The surface covered by this nanobody lay on bacterial holo-[acyl-carrier-protein] synthase, where helices and a short stretch of strand formed a largely hydrophobic patch, dotted with charged residues and bordered by a glycine-rich loop. Every structure and outcome described here was computed, and none was measured.

Target sequence: MIFGVGIDLVEIGRIETILKKWEEKFLCRIYSAEEIRYCNQRARPAVHFAARFAVKEAFLKAIGLGMGGGVRFRDIETIHDERGKPVLKLAGGASSFLEAHEIRAVHLTISHTNAHATAIVILER

Starting nanobody: QLQLVESGGGLVQAGGSMRLSCAASRNIFNMTVGWHRQAPGKQRELVAKIFFGMTDYADSVKGRFTISRDNTKNTVYLQMNSLKVEDTAVYYCAASYFFSDETYWGQGTQVTVSS

Co-folded model of the target and the binder:
């Protein structure tokens, strides 16, 4: 049974602007060390930072707007499985939320162009 | 759905201090929250905003105003010090999700600075 669905769309140019202004201050507040390492290894890091930001927003929408008190953006981590597929790794308040609501499956997909990144998160019971 | 309610406005003498509060009807931890003001006959302008602990201020209020947030109370504050007559305006709380064009507005609170 689907518990929730979230989608988010991020303009990459806006991520680039914020990275220029706030640099590591923004990165360390929003992304995990692993996410920062992965994104910085890509040809255009801002695309991948925008995608991970979209994932975090999509997750928060999937659990319900206003329901995410105690959930930090860093707790909603995009990693890759053995085949290179992006998957969610959840910690802290995000993990606790899933346990409290008996969410058994989390689905993630990401897409981007040169200008925008988007993500879909589906939560199943 | 999200409701914002400002409080703390009123009359204050120039050089004085005042704190505005913006109470949200639900959790706003992942939103950009800001204070805007509109003086008579002027356009509404951004005064201060806060996003994940990062703050930004209009040049006219830097060093005098401080925005802060208490996520346990779903409340954002604007501490206004060294007030000037030019600070007289209706002050509005505004919230939006990052990268969203949709903005939720409060009803506003009047701040009047007398000489």

Residues are numbered sequentially along each chain, without an antibody numbering scheme. At the start, the binder's CDR1 lay along the glycine-rich loop, with its Asn30 reaching target Leu60 and Phe73. CDR2 covered the target from Lys21 to Ile30, while CDR3 set a row of aromatic side chains between target Val10 and Leu65. Each step mutated the best binder so far, the incumbent.

## Step 1: Tyr97 to Trp

Given Tyr97 to Trp in CDR3, the variant was expected to bind about as well as the incumbent. The tyrosine had rested on target Leu65, whereas the larger indole met Glu57, Leu60 and Lys61. Binder Asn30 and Phe98 gained hydrogen bonds, but binder Phe29 lost touch with target Leu60 and Gly68. These changes may have cancelled, and the tyrosine stayed.

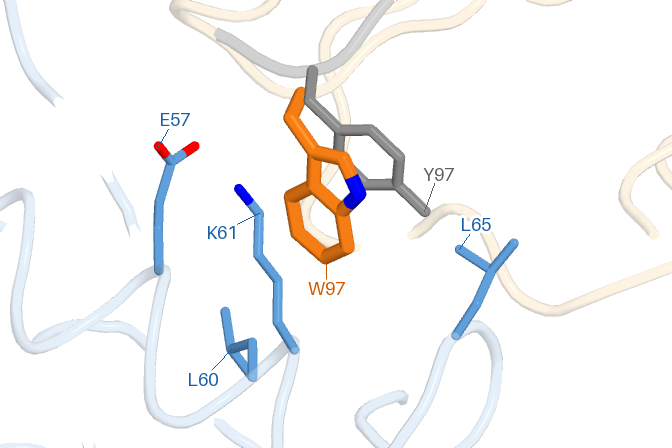
Tyr97 to Trp, with the old side chain gray, the new one orange, and target Glu57, Leu60, Lys61 and Leu65 blue. Throughout, dashed lines are the polar contacts of just the one model drawn; the discussion ignores those that don't recur across predictions.

## Step 2: Phe52 to Trp

The Phe52 to Trp variant was predicted to bind far worse. This CDR2 phenylalanine had lain against target Ile30 and Phe73, with a backbone hydrogen bond to target Arg29. The variant could not be placed reliably, so crowding by the larger ring is only an inference.

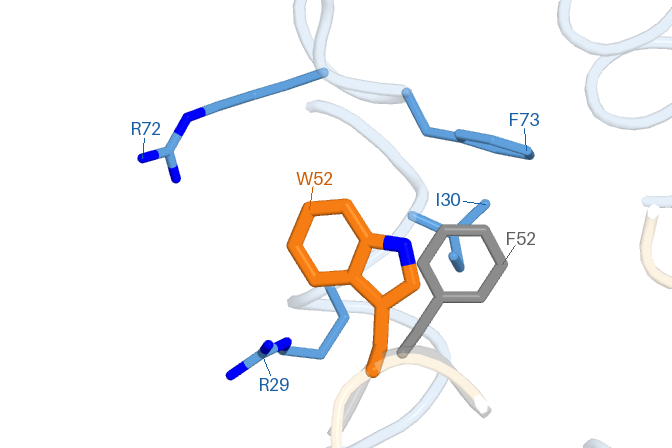
Phe52 to Trp beside target Arg29, Ile30, Arg72 and Phe73.

## Step 3: Met54 to Ile

Against the incumbent, Met54 to Ile in CDR2 came out weaker in predicted binding. Methionine had stretched across target Trp22, Lys25 and Phe26. No dependable model of the variant emerged, but a shorter, branched side chain may follow that surface less easily than a flexible one.

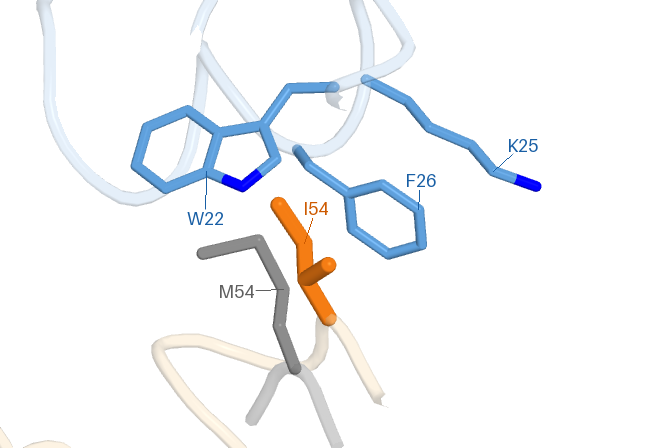
Met54 to Ile near target Trp22, Lys25 and Phe26.

## Step 4: Phe52 to Leu

Modelled binding by the Phe52 to Leu variant surpassed that of the incumbent. Leucine gave up target Ile30 but kept Phe73 and the backbone bond to Arg29. In CDR1, binder Asn30 gained hydrogen bonds to the backbone of target Gly68 and Val71, and binder Met31 reached target Leu65, although binder Phe29 left target Leu60 and Gly68. A smaller residue here may have let the neighbouring loop settle, which would also fit the result with tryptophan. Leu52 was carried forward.

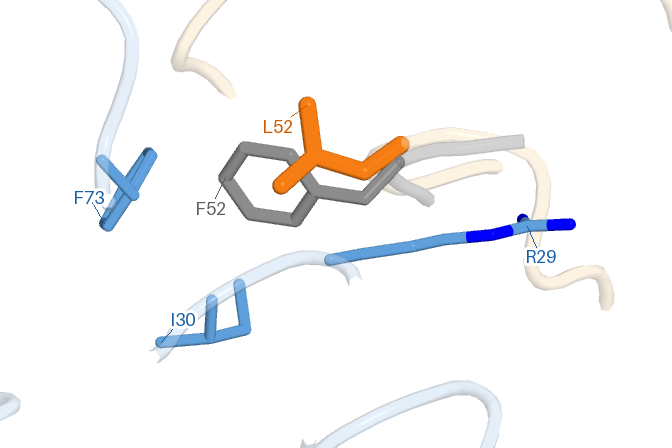
Phe52 to Leu with target Arg29, Ile30 and Phe73.

## Step 5: Phe98 to Tyr

With Phe98 to Tyr in CDR3, predicted affinity rose above the incumbent's. Tyrosine preserved the contacts with target Ile18 and Phe53 and the backbone hydrogen bonds to Arg14 and Glu57, and also reached target Trp22. Binder Phe51 picked up Trp22 too, and binder Tyr97 met target Leu60. The hydroxyl probably lengthened the side chain's reach without disturbing the ring, and Tyr98 was kept.

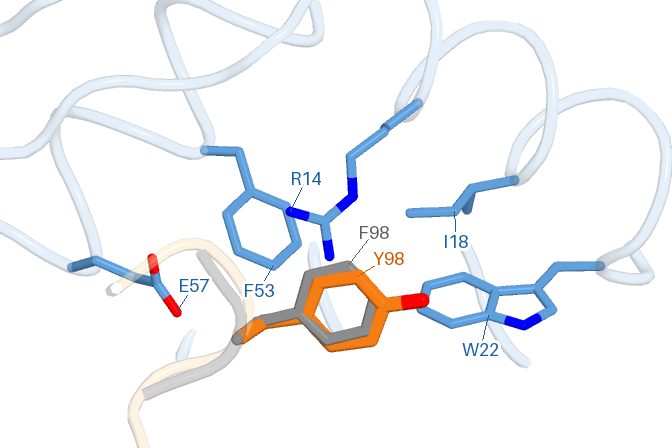
Phe98 to Tyr among target Arg14, Ile18, Trp22, Phe53 and Glu57.

## Step 6: Asn30 to Val

With Asn30 to Val in CDR1, the binder was computed to grip the target less well. Valine still touched target Leu60 and Phe73 but could not replace the amide's hydrogen bonds to the backbone of Gly68 and Val71. Binder Arg26 replaced Asn27 against target Gly66, and binder Tyr97 gained target Leu65, apparently without making up the loss.

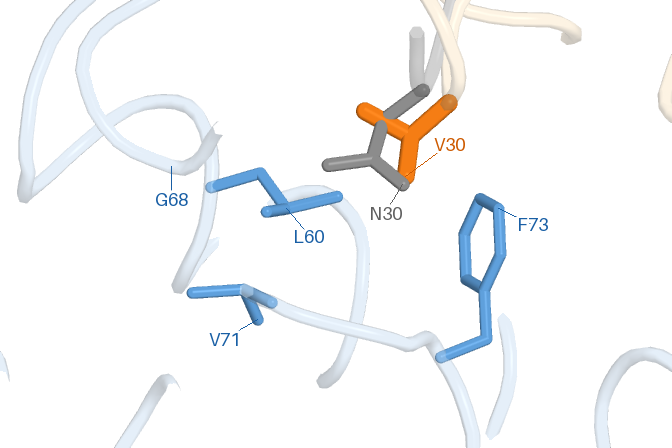
Asn30 to Val beside target Leu60, Gly68, Val71 and Phe73.

## Step 7: Phe51 to Leu

Given Phe51 to Leu in CDR2, binding was expected to fall far short of the incumbent's. The phenylalanine had sat among three target aromatics, Trp22, Phe53 and Phe73, and the variant's placement was uncertain. Leucine had suited the adjacent position, but this cluster plausibly needed a broad, flat ring.

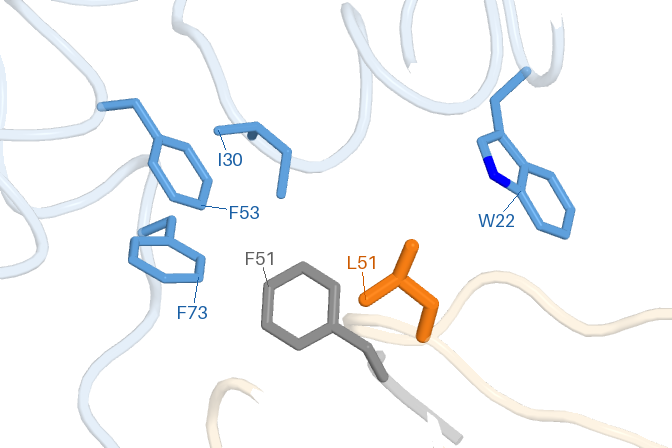
Phe51 to Leu among target Trp22, Ile30, Phe53 and Phe73.

## Step 8: Asn30 to Asp

The Asn30 to Asp variant was predicted to bind much more weakly, and it yielded no trustworthy complex. Aspartate has nearly the shape of asparagine, but its charged side chain cannot donate hydrogen bonds. Together with the valine result, this suggested that the amide's bonds to the backbone of target Gly68 and Val71 mattered. A charge beside hydrophobic target Leu60 and Phe73 may have added to the cost.

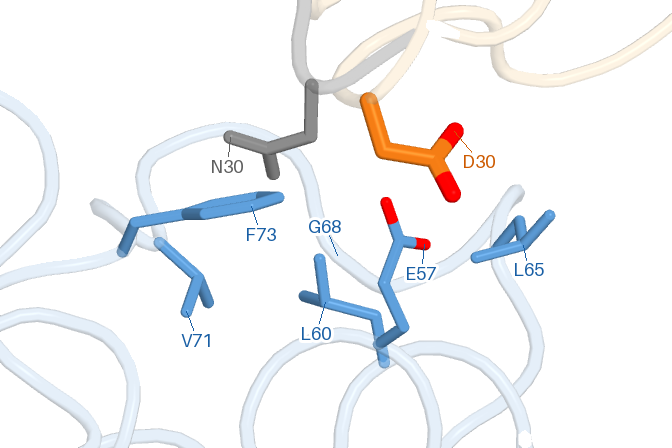
Asn30 to Asp with target Glu57, Leu60, Leu65, Gly68, Val71 and Phe73.

## Step 9: Phe99 to Gln

Compared with the incumbent, Phe99 to Gln in CDR3 gave far weaker computed binding. The ring had covered target Val10, Arg14, Ile15 and Phe53, where strand and helices meet. Glutamine's contacts could not be assigned, but a polar amide would presumably be a poor match for this mostly oily surface.

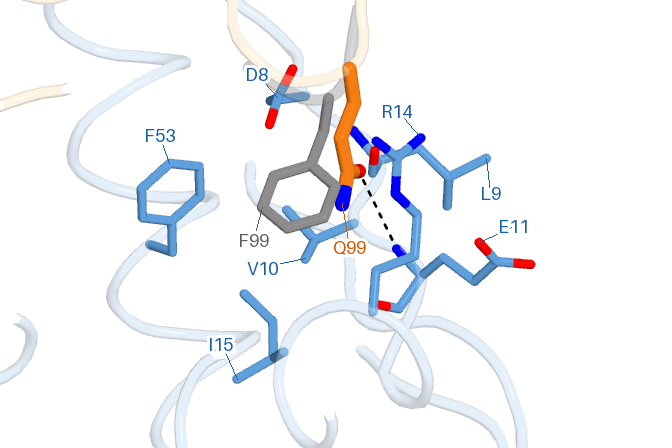
Phe99 to Gln near target Val10, Glu11, Arg14, Ile15 and Phe53.

## Step 10: Tyr97 to Asn

Predicted binding by the Tyr97 to Asn variant trailed the incumbent's by a wide margin. The tyrosine by now leaned on target Leu60 and Lys61. Asparagine was probably too short and polar to do the same, though there was no reliable structure to confirm it.

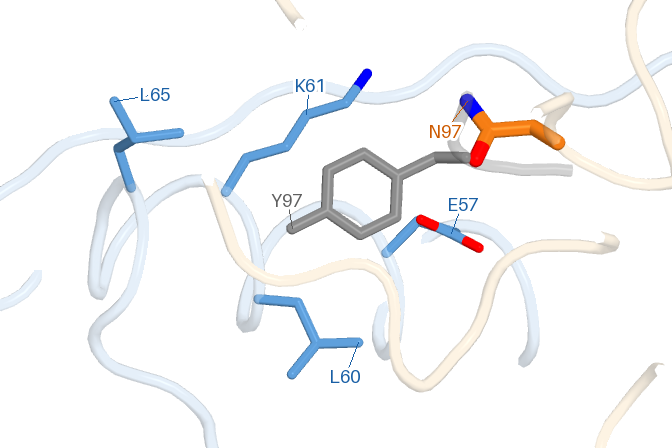
Tyr97 to Asn beside target Glu57, Leu60, Lys61 and Leu65.

## Step 11: Tyr97 to Phe

The computed affinity of the Tyr97 to Phe variant stayed roughly level with the incumbent's. The ring held on to target Lys61 and exchanged Leu60 for Glu57 and Leu65. Set beside the asparagine result, this implied that the ring mattered more than the hydroxyl. The incumbent kept its tyrosine.

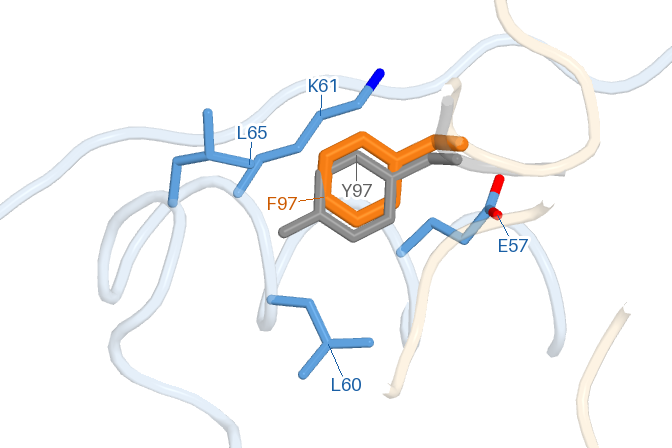
Tyr97 to Phe with target Glu57, Leu60, Lys61 and Leu65.

## Step 12: Tyr98 to His

With Tyr98 to His, the binder's modelled grip was far worse. Tyrosine had fitted against target Ile18, Trp22 and Phe53, while the histidine variant found no well-defined position. Its smaller, more polar ring may have served these hydrophobic neighbours poorly, despite being aromatic.

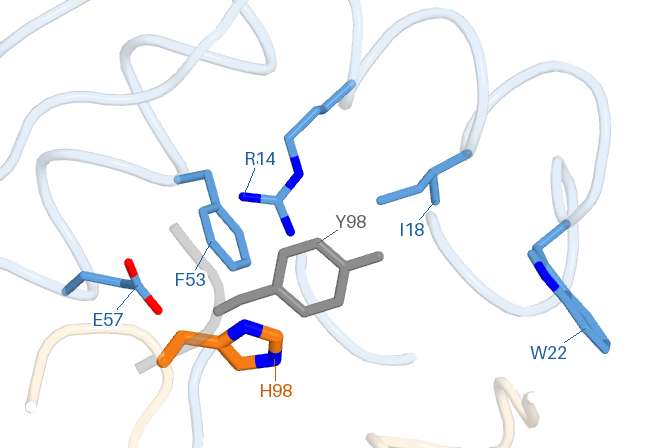
Tyr98 to His among target Arg14, Ile18, Trp22, Phe53 and Glu57.

## Step 13: Phe99 to Leu

Given Phe99 to Leu, the variant was expected to bind far less well than the incumbent. Yet leucine retained target Val10, Arg14, Ile15 and Phe53 and added Ile18, and binder Tyr97 gained target Leu65. Only a backbone hydrogen bond to target Glu57 disappeared. The contacts hardly explain so large a drop, though leucine may have touched the same residues without filling the space as a ring did.

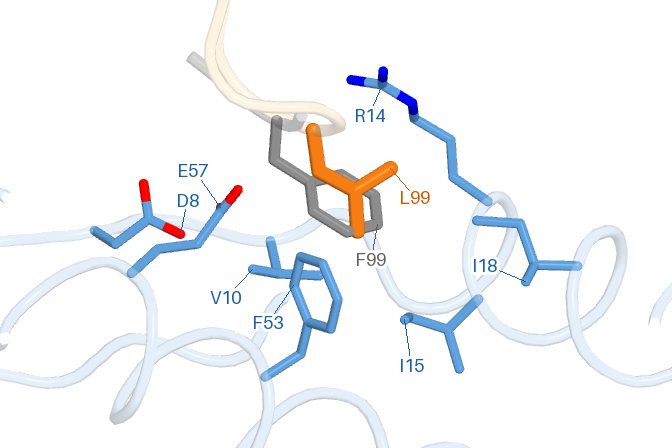
Phe99 to Leu with target Val10, Arg14, Ile15, Ile18, Phe53 and Glu57.

## Step 14: Tyr97 to Trp

The Tyr97 to Trp variant, now made alongside Leu52 and Tyr98, was predicted to bind better and became the incumbent. The indole kept target Leu60 and Lys61 and added Glu57, while binder Phe99 reached target Ile18. Tryptophan had met the same residues in step 1 without benefit, so the value of its broader surface seemed to depend on the mutations adopted in between.

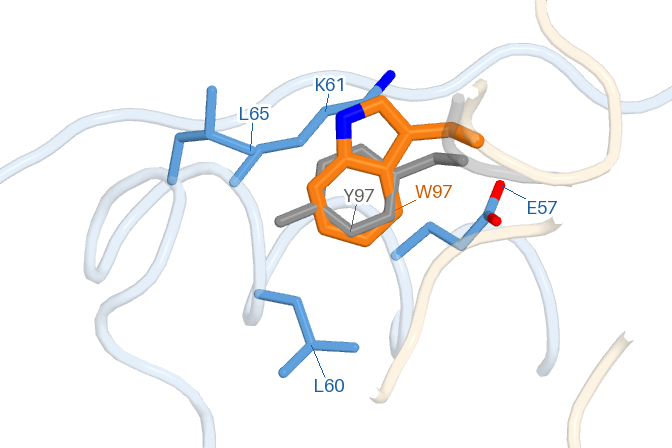
Tyr97 to Trp beside target Glu57, Leu60, Lys61 and Leu65.

## Step 15: Phe29 to Glu

Set against the incumbent, Phe29 to Glu in CDR1 was stronger in predicted binding. The phenylalanine by this point only grazed target Val71. Glutamate lay against target Gly69 and hydrogen-bonded to the backbone of Gly70, and binder Arg26 gained target Gly66. Glycines leave the main chain accessible, which probably made a polar partner more useful than an underused ring. Glu29 was carried forward.

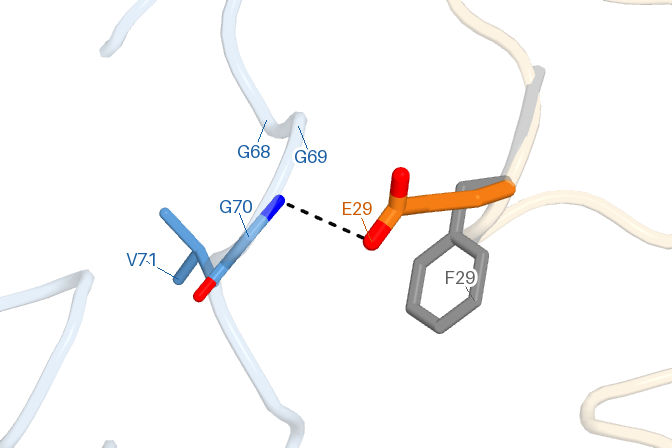
Phe29 to Glu along target Gly68, Gly69, Gly70 and Val71.

## Step 16: Gly53 to Asp

Computed binding by the Gly53 to Asp variant resembled that of the incumbent. This CDR2 glycine had just brushed target Arg29, and aspartate formed a salt bridge with it. Binder Phe51 also gained target Ile30, but binder Leu52 lost its backbone bond to the same arginine. One polar interaction seemed to have been traded for another, and the glycine stayed.

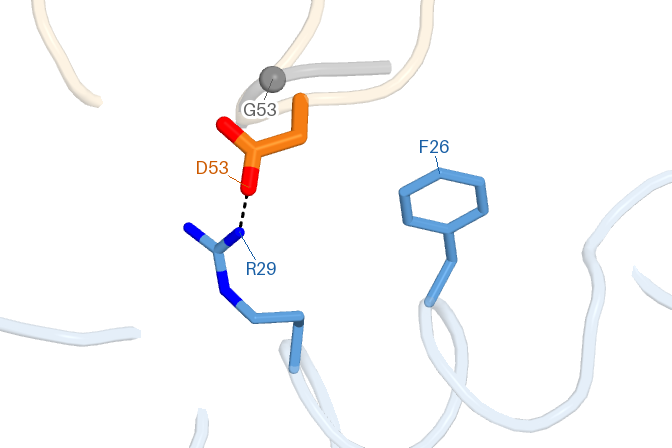
Gly53 to Asp near target Phe26 and Arg29.

## Step 17: Phe99 to Gln

When Phe99 to Gln was made in the current incumbent, predicted affinity sank. Glutamine hydrogen-bonded to the backbone of target Glu11 and still touched Arg14, but gave up Val10, Ile15, Ile18 and Phe53. The penalty was less severe than in step 9, yet the new bond apparently could not replace the hydrophobic contact.

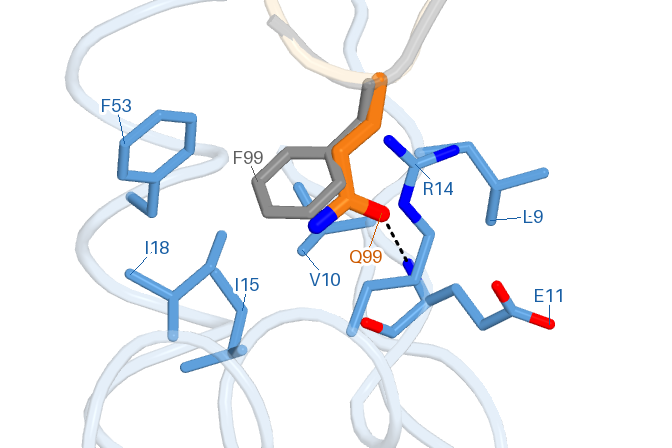
Phe99 to Gln among target Val10, Glu11, Arg14, Ile15, Ile18 and Phe53.

## Step 18: Glu29 to Leu

With Glu29 to Leu, the binder was predicted to hold the target less tightly. Leucine stayed against target Gly69 but lost the hydrogen bond to Gly70, and binder Arg26 left target Gly66. Both hydrophobic residues tried here had ranked below glutamate, supporting the idea that this loop favored a hydrogen-bonding partner. Glu29 remained.

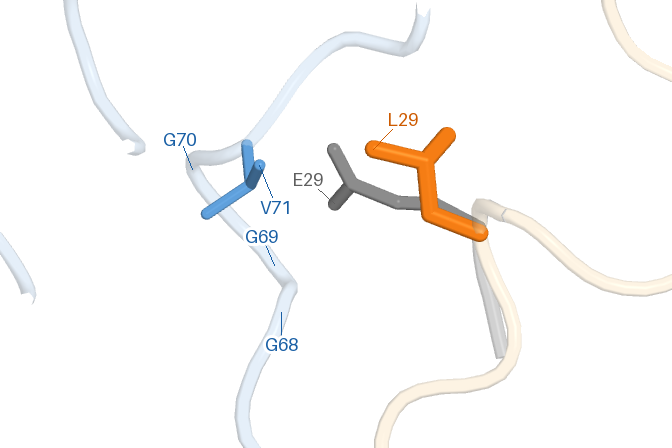
Glu29 to Leu along target Gly68, Gly69, Gly70 and Val71.

## The final design and what the target favored

The best design was the incumbent from step 15, which combined Phe29 to Glu, Phe52 to Leu, Tyr97 to Trp and Phe98 to Tyr. Its predicted binding was far better than the starting nanobody's, and its interface was modelled with confidence.

Final nanobody: QLQLVESGGGLVQAGGSMRLSCAASRNIENMTVGWHRQAPGKQRELVAKIFLGMTDYADSVKGRFTISRDNTKNTVYLQMNSLKVEDTAVYYCAASWYFSDETYWGQGTQVTVSS

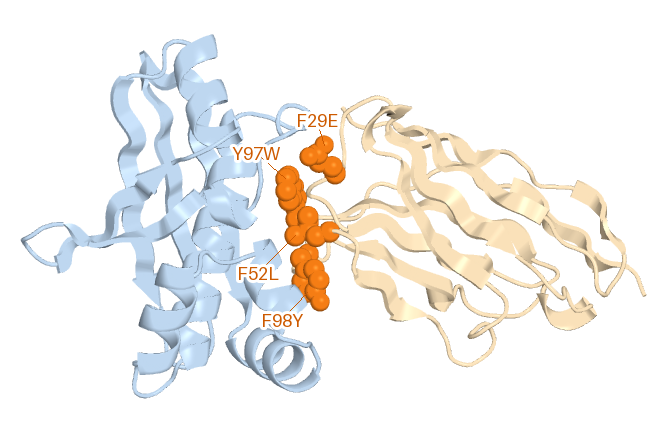
The whole final complex, with the target pale blue, the binder pale orange and the side chains that differ from the start as orange spheres.

The predictions favored an aromatic core on the binder: Phe51 against target Phe53 and Phe73, Tyr98 against target Ile18 and Phe53, and Phe99 over the patch around target Val10 and Ile15. Binder position 97 also called for a ring, with tryptophan best once Leu52 and Tyr98 were present. Beside this core, CDR2 did best with a modest hydrophobic residue at 52 and a flexible methionine at 54. Along the target's glycine-rich loop, the preference turned to polar side chains able to bond with the backbone, namely binder Glu29 and Asn30.

The same predictions argued against smaller replacements for the binder's rings at 51 and 97 to 99, whether polar or aliphatic. They also disfavored extra bulk at 52, isoleucine at 54, a hydrophobic residue at 29 and loss of the neutral amide at 30. An added salt bridge to target Arg29 brought no clear predicted gain.